Researcher: The target is 7,8-dihydroneopterin aldolase from a Caldisericota bacterium.

Target sequence: MKVFLKGMEFFAYHGVNKEEKILGQRFKVDVEFYVDEVKGDNIDNTVSYSYVYKLVREIVEGKNFNLMESLAKEIGNAILAIDKVKEVLVKVIKVSPPIDGILEEAGVEYRKKK

Starting minibinder: MPREVRAEELPRNARRAVRRVARELGVRVSSSTIILAVEGDSRYLAVRGRTASGRTRERLFEVKR

Here is the predicted structure of the unmutated complex.
Amino acid sequence: MKVFLKGMEFFAYHGVNKEEKILGQRFKVDVEFYVDEVKGDNIDNTVSYSYVYKLVREIVEGKNFNLMESLAKEIGNAILAIDKVKEVLVKVIKVSPPIDGILEEAGVEYRKKK
Amino acid sequence: MPREVRAEELPRNARRAVRRVARELGVRVSSSTIILAVEGDSRYLAVRGRTASGRTRERLFEVKR
């Protein structure tokens, strides 16, 4: 069974450039993770969306990384550490990347199985 | 310490860079938020605005003093 949280937005200071570290920017995070089918209609049989959101926020807002790959890995590994989770896919996007050019956004994907 | 500024408060080279970035983003300087931080020989700037279609755009960049 696939569970997803899409379009999570945060303001944070990740990046290699001084302007990113000093000024901050918006980030979007999408996560998908895979668990076994629910074996009964009970909240204890599933992974809380609220718990996963808070876990993602703690990492994005509470840590600083130079590389989006590192941020994506940290998020993905934290979600994968949840006992019921078997596989994770994380997408991290700089909404306004500091690139001398015209593009919509830039980002990375991190996928891992247990 | 980052702070919001008006374009006319900036030195000429920084003001020119803000106008160029705004043009590239398709936003108007007069209605955009401009953030400045100064560190050493560098000015770090953000331009944040909306396009004519209503999309939010921003860009972070450096201008040497």
């Amino acid at each position: 069974m696939k569970v997803f949280l899409k379009g999570m937005e945060f303001f944070a200071y990740h990046g290699v450039n001084k302007e990113e570290k000093i000024l901050g920017q918006r980030f979007k995070v999408d996560v998908e993770f895979y668990v076994d089918e629910v074996k009964g209609d009970n909240i204890d049989n599933t992974v809380s969306y609220s718990y996963v959101y808070k876990l993602v926020r703690e990492i994005v807002e509470g840590k600083n990384f130079n590389l989006m790959e590192s941020l994506a890995k940290e998020i993905g590994n934290a979600i994968l550490a949840i006992d019921k989770v078997k596989e994770v896919l994380v997408k991290v996007i700089k909404v306004s990347p500091p690139i001398d050019g015209i593009l919509e956004e830039a980002g990375v994907e991190y996928r891992k199985k247990k | 310490m980052p702070r919001e500024v008006r374009a006319e408060e900036l030195p000429r080279n920084a003001r020119r860079a803000v106008r160029r970035v705004a043009r590239e983003l398709g936003v108007r300087v007069s209605s955009s938020t401009i953030i400045l931080a100064v560190e050493g020989d560098s000015r770090y700037l953000a331009v944040r605005g909306r396009t004519a279609s209503g999309r939010t755009r921003e860009r972070l960049f450096e201008v040497k003093r």

All structures and binding effects here are predicted, with no binder made or tested.

The first design combines Tyr44→Trp and Arg55→Glu. Binder Tyr44 rests against target Lys18, Glu19, Ile22 and Leu23, while Arg55 forms a salt bridge with target Glu104. Does it gain or lose affinity?

Modeller: It loses a great deal of predicted affinity, and no reliable complex emerges. Glutamate probably repels Glu104 and tryptophan may be too bulky, but their effects can't be separated.

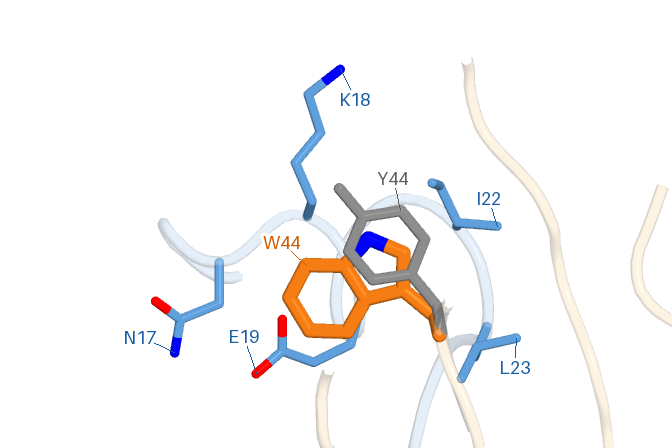
Tyr44→Trp near target Lys18, Glu19, Ile22 and Leu23, with the old side chain gray, the new one orange and target residues blue. In every panel, a dashed line is a polar contact in that particular model; the text goes by what most predictions agree on, which may be fewer bonds.

Researcher: Binder Ala37 grazes target Ile22 and Leu23, and Glu39 pairs with target Lys18. Summarise the consequence of Ala37→Asp with Glu39→Asp.

Modeller: Sharply reduced binding is predicted, with no dependable pose. Asp37 would put charge beside hydrophobic side chains, and Asp39 may fall short of the lysine.

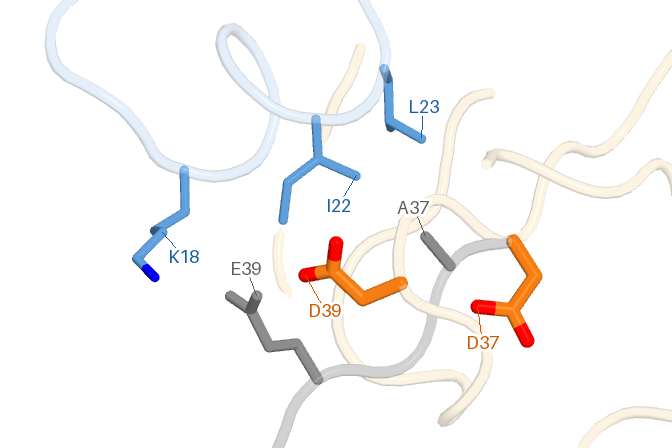
Ala37→Asp and Glu39→Asp near target Lys18, Ile22 and Leu23.

Researcher: Which way does binding move with Arg55→Lys, at the bridge to target Glu104?

Modeller: The prediction hardly moves, so the baseline stays. Lysine keeps the bridge and lies against Glu104, suggesting either positive side chain serves. Binder Arg48 loses its hydrogen bond to target Gly24's backbone.

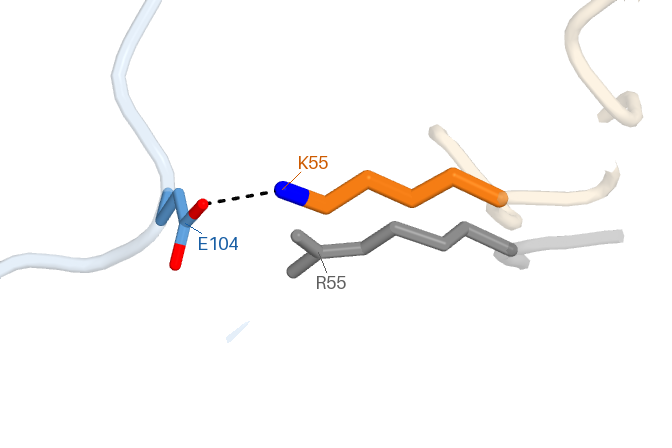
Arg55→Lys beside target Glu104.

Researcher: Glu58, on the binder's third strand, has a salt bridge to target Arg26 and both packing and a backbone hydrogen bond with target Ser96. Does Glu58→Gly bring stronger binding?

Modeller: Yes, stronger binding is predicted, and this becomes the baseline. Glycine only brushes target Val95, Ser96 and Pro97, and binder Arg48 loses its Gly24 bond and sits near like-charged target Arg26. However, binder Arg20 now pairs with target Asp100, and binder Glu24 meets target Ile102. Removing the side chain may let the strand settle closer, outweighing the lost bridge.

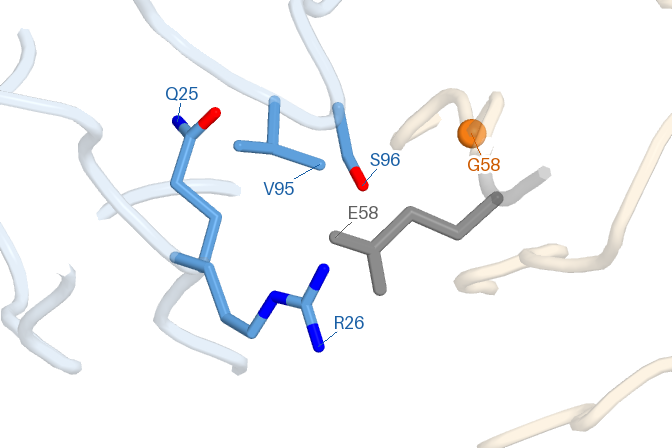
Glu58→Gly among target Gln25, Arg26, Val95 and Ser96.

Researcher: Binder Pro2 leans on target Leu23, which binder Leu45 just reaches. Do Pro2→Gln and Leu45→Asp gain or lose affinity?

Modeller: They lose heavily in the prediction, leaving no trustworthy pose. Both add polarity near a hydrophobic residue, and aspartate may also destabilise the binder's second strand.

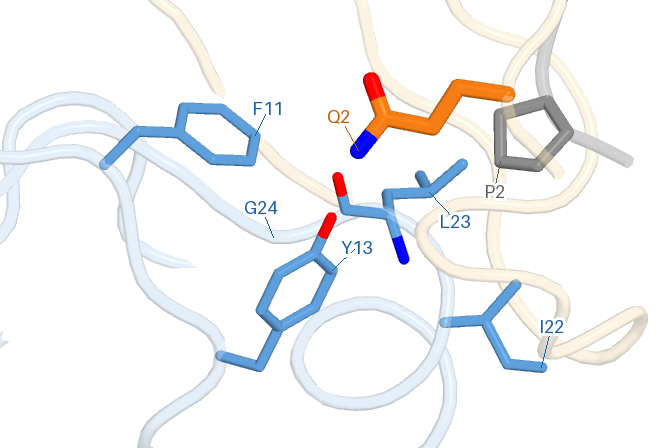
Pro2→Gln near target Ile22, Leu23 and Gly24.

Researcher: What follows from Glu39→Pro and Tyr44→Arg, replacing the partner of target Lys18 and the ring lying across target Lys18, Glu19, Ile22 and Leu23?

Modeller: Greatly reduced predicted binding, without a settled complex. Proline could disrupt the first strand, while arginine gives up aromatic packing and brings positive charge near Lys18.

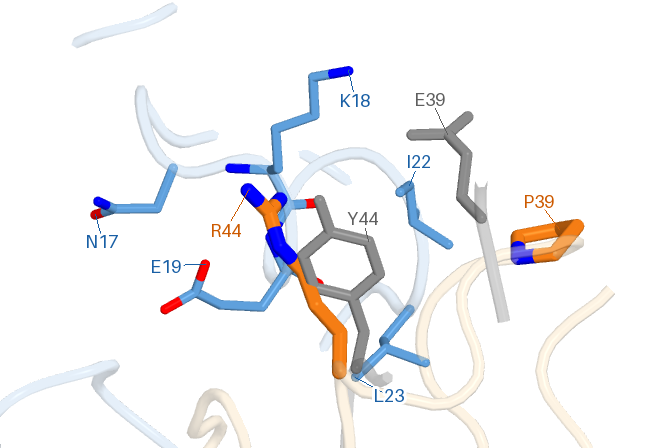
Glu39→Pro and Tyr44→Arg near target Lys18, Glu19, Ile22 and Leu23.

Researcher: Binder Ala46 skims target Leu23. Binder Arg59 hydrogen-bonds to the backbone of target Ile99 and Gly101 and pairs with target Asp100. Which direction for Ala46→Trp with Arg59→Gln?

Modeller: Steeply downward in the model, with the docking uncertain. Tryptophan may not fit, and glutamine lacks the charge for Asp100. Either could be responsible.

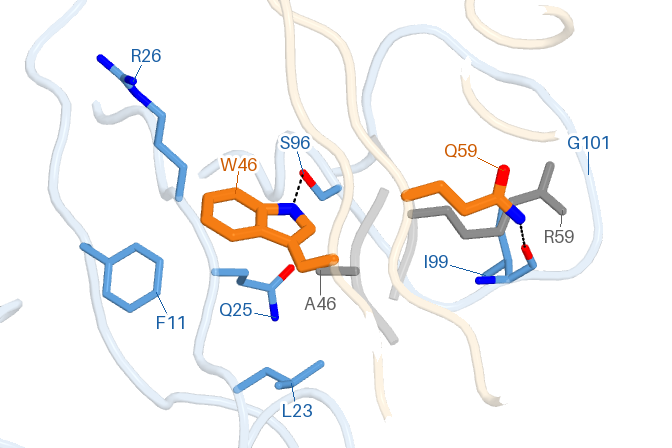
Ala46→Trp and Arg59→Gln with target Leu23, Ile99 and Gly101.

Researcher: Does Glu39→Tyr, in place of the bridge to target Lys18, bind more strongly than the baseline?

Modeller: No, predicted binding weakens greatly, and no pose is convincing. The lost charge pair may contribute, or the phenol may fit badly; there are no reliable contacts to decide between them.

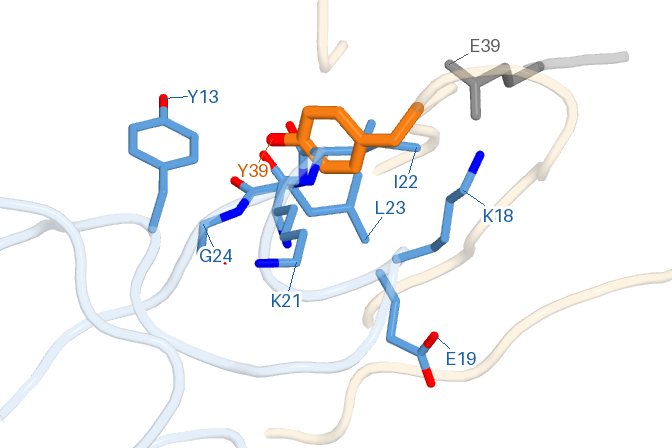
Glu39→Tyr near target Lys18, Glu19, Ile22 and Leu23.

Researcher: Binder Leu60 nestles among target Glu19, Glu20, Leu23, Gln25 and Ser96, bonding backbone to backbone with Ser96. Leu45 lightly touches target Leu23. Gain or loss for Leu45→Phe with Leu60→Met?

Modeller: A large predicted loss, with no assured binding position. Both side chains remain hydrophobic, so shape probably matters at one or both sites.

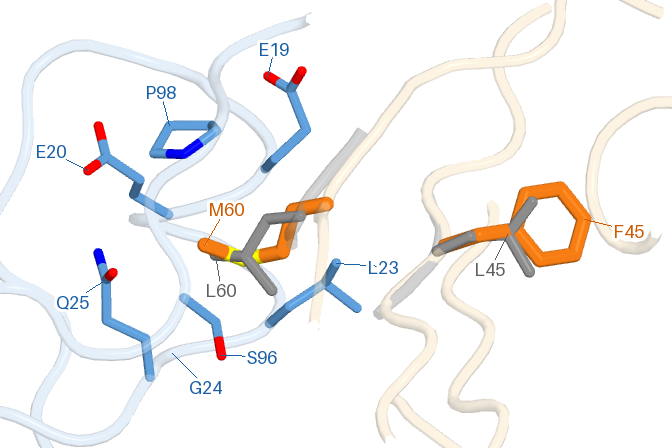
Leu45→Phe and Leu60→Met near target Glu19, Leu23, Gln25 and Ser96.

Researcher: Summarise Glu39→Asp on its own, again opposite target Lys18.

Modeller: Much reduced binding is expected, and the pose is unreliable. The charge is unchanged, so the shorter reach or aspartate's poorer fit to a strand may be the cause. This mutation alone could account for the earlier result with Ala37→Asp.

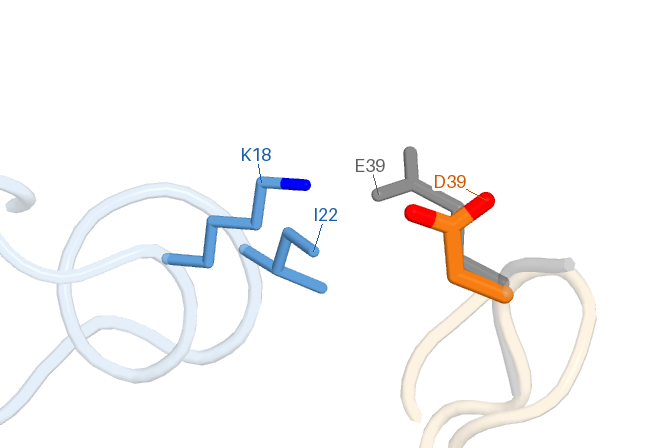
Glu39→Asp beside target Lys18 and Ile22.

Researcher: Which way does Ala46→Thr go, at that light contact with target Leu23?

Modeller: Downward: predicted binding deteriorates. Threonine grazes target Leu23 and Gly24, and binder Leu60 picks up target Pro98. These added contacts don't explain the decline, though a branched, polar group may sit awkwardly here.

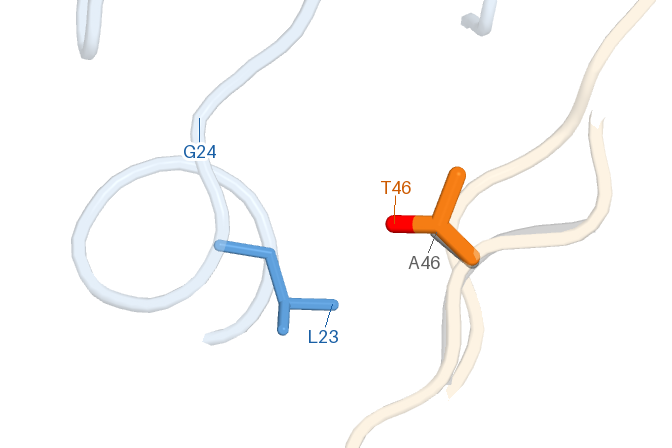
Ala46→Thr beside target Leu23 and Gly24.

Researcher: Glu39→Val and Arg59→Tyr replace the partners of target Lys18 and of the target loop from Ile99 to Gly101. Is binding stronger?

Modeller: No, it is predicted to be far weaker, with no clear pose. Two salt bridges disappear together, and tyrosine is unlikely to reproduce arginine's hydrogen bonds to the loop.

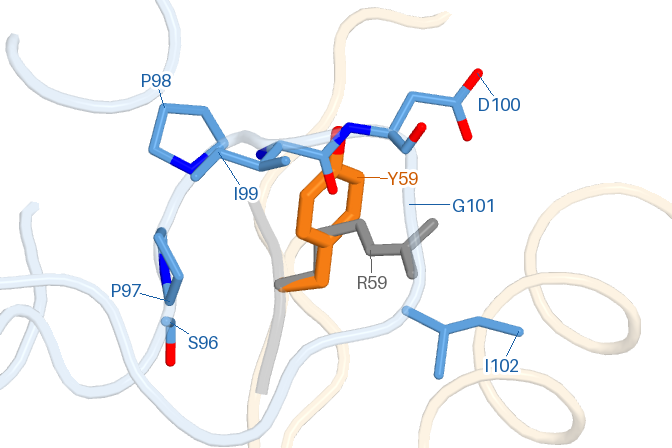
Arg59→Tyr near target Ile99, Asp100 and Gly101.

Researcher: Binder Tyr44 covers the target helix around Ile22 and Leu23, and binder Phe61 brushes target Glu19. Do Tyr44→Val and Phe61→Trp gain or lose affinity?

Modeller: They lose much of the modelled affinity, and the placement becomes doubtful. Valine probably covers too little of the helix, although the larger ring at 61 could also interfere.

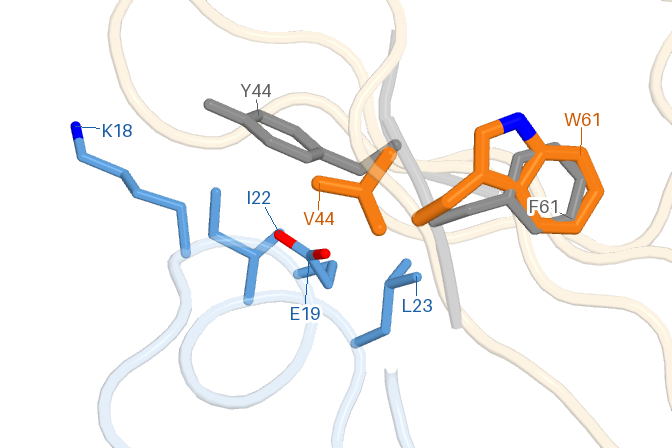
Tyr44→Val and Phe61→Trp near target Lys18, Glu19, Ile22 and Leu23.

Researcher: Binder Gly58 lies lightly against target Val95, Ser96 and Pro97. What is the consequence of Gly58→Tyr?

Modeller: Severely reduced predicted binding, with no credible complex. Since glycine also outperforms glutamate, the strand seems to have little room for a side chain here.

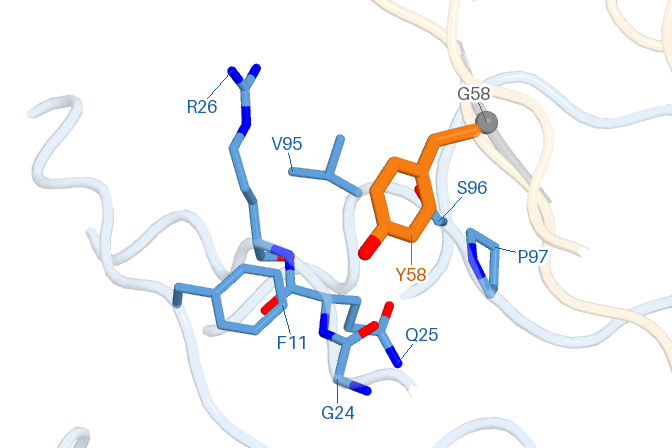
Gly58→Tyr among target Arg26, Val95, Ser96 and Pro97.

Researcher: Binder Glu39 pairs with target Lys18, and binder Arg48 sits near positively charged target Arg26. Which direction for Glu39→Phe with Arg48→Gln?

Modeller: No real change is predicted, and the baseline stands. Phenylalanine packs against target Ile22, while glutamine just reaches target Arg26, Val95 and Ser96. New packing and relief of repulsion may offset the lost bridge, so that bridge isn't indispensable. The contacts don't explain why tyrosine at 39 fares so differently.

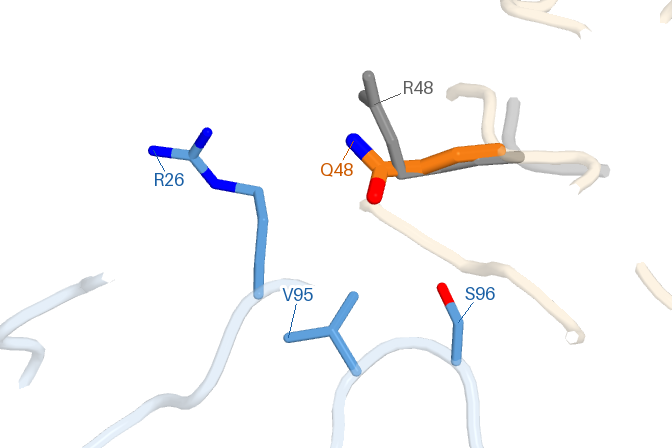
Arg48→Gln near target Arg26, Val95 and Ser96.

Researcher: Binder Arg57 lies against target Glu104, and Phe61 grazes target Glu19. Do Arg57→Ser and Phe61→Tyr strengthen binding?

Modeller: No, computed binding weakens markedly, and the pose is in doubt. Serine removes a long, positive side chain beside Glu104, a plausible cause, but the added hydroxyl at 61 can't be excluded.

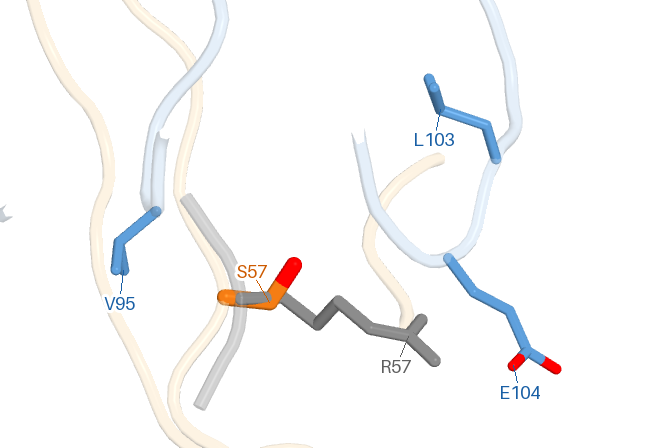
Arg57→Ser near target Val95, Leu103 and Glu104.

Researcher: Arg55→Asn changes the partner of target Glu104, and Leu60→Val the residue nestled between the target's helix and Ser96. Gain or loss?

Modeller: A large loss of predicted affinity. Asn55 makes no lasting target contact. Val60 meets target Glu19, Leu23, Ser96 and Pro98, but loses Glu20, Gln25 and the backbone bond to Ser96. Both losses probably count, even though binder Arg48 no longer sits close to target Arg26.

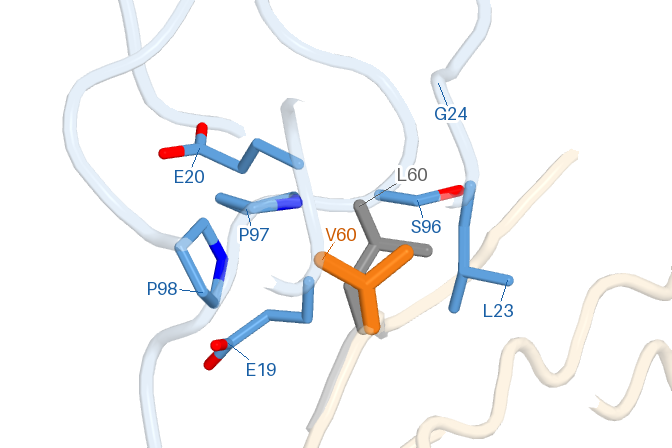
Leu60→Val among target Glu19, Leu23, Ser96 and Pro98.

Researcher: Glu24, in the binder's helix, touches target Ile102 and lies near like-charged target Asp100. Binder Ile35 skims target Leu23. Summarise Glu24→Asp with Ile35→Thr.

Modeller: Enhanced binding is predicted, and both mutations join the baseline. Asp24 loses the Ile102 contact and remains near Asp100, while Thr35 still skims Leu23. The contacts don't explain the gain, and neither mutation can be credited alone.

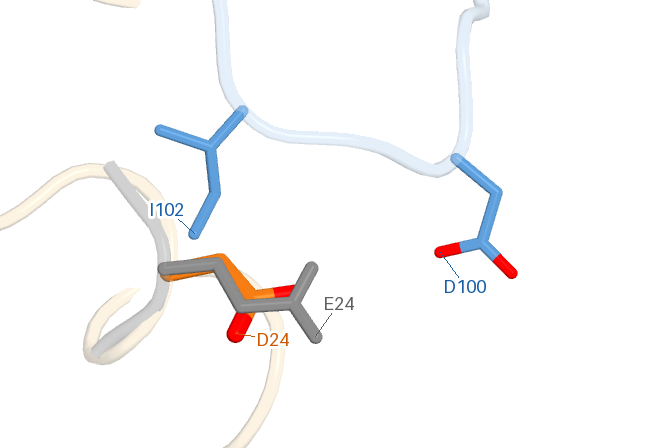
Glu24→Asp beside target Asp100 and Ile102.

Researcher: Binder Arg43 has no persistent target contact, while Arg48 now presses against target Arg26. Which direction for Arg43→Tyr with Arg48→Leu?

Modeller: Upward: predicted binding improves, and both are kept. Tyr43 also makes no regular target contact, and Leu48 lightly touches target Arg26, Val95 and Ser96. Removing positive charge beside Arg26 is a likely contributor, though Tyr43 could act indirectly.

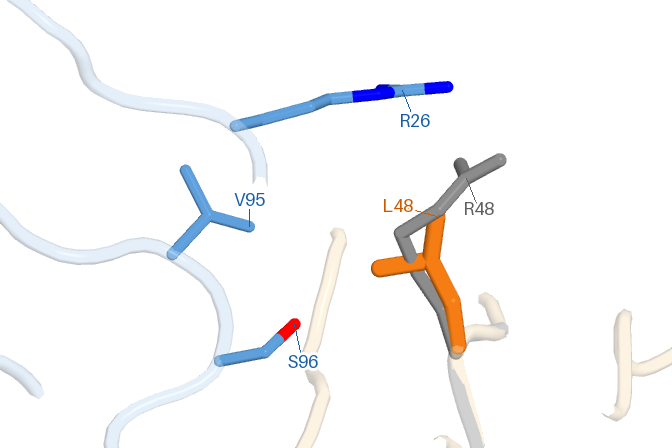
Arg48→Leu near target Arg26, Val95 and Ser96.

Researcher: Which design is best overall?

Modeller: That one, carrying Glu24→Asp, Ile35→Thr, Arg43→Tyr, Arg48→Leu and Glu58→Gly. It is predicted to bind far better than the start, in a confidently modelled complex.

Its sequence: MPREVRAEELPRNARRAVRRVARDLGVRVSSSTITLAVEGDSYYLAVLGRTASGRTRGRLFEVKR

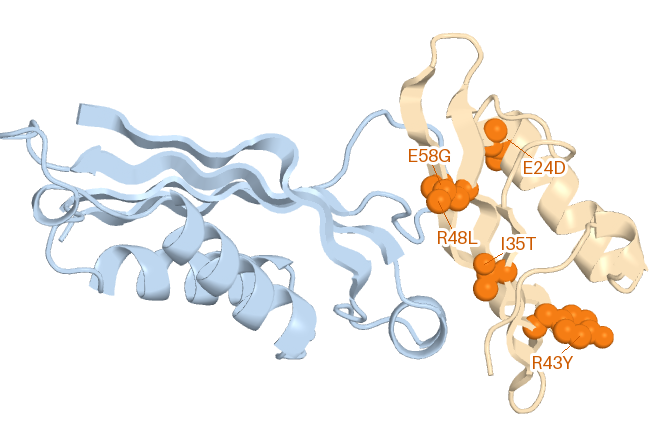
The final complex, with the target pale blue, the binder pale orange and side chains differing from the start as orange spheres.

Researcher: What does this target want from a binder?

Modeller: The predictions favor a strand lying close along target Val95 and Ser96, with backbone hydrogen bonds from binder Gly58 and Leu60. They favor hydrophobic cover for target Ile22 and Leu23, supplied by binder Pro2, Tyr44 and Leu60, with small Ala46 alongside. Positive side chains suit the acidic sites: binder Arg20 and Arg59 at target Asp100, and Arg57 plus arginine or lysine at 55 near target Glu104. A neutral residue at binder 48 appears to suit target Arg26.

Binder Glu39 is worth keeping, although it ends up against target Ile22 rather than paired with Lys18; only phenylalanine, accompanied by Gln48, matches it. The predictions argue against bulk at 58 or 46 and against aspartate or tyrosine at 39. Less certainly, because the evidence comes from paired mutations, they discourage replacing Tyr44, Arg59 or Leu60, or adding charge beside target Leu23.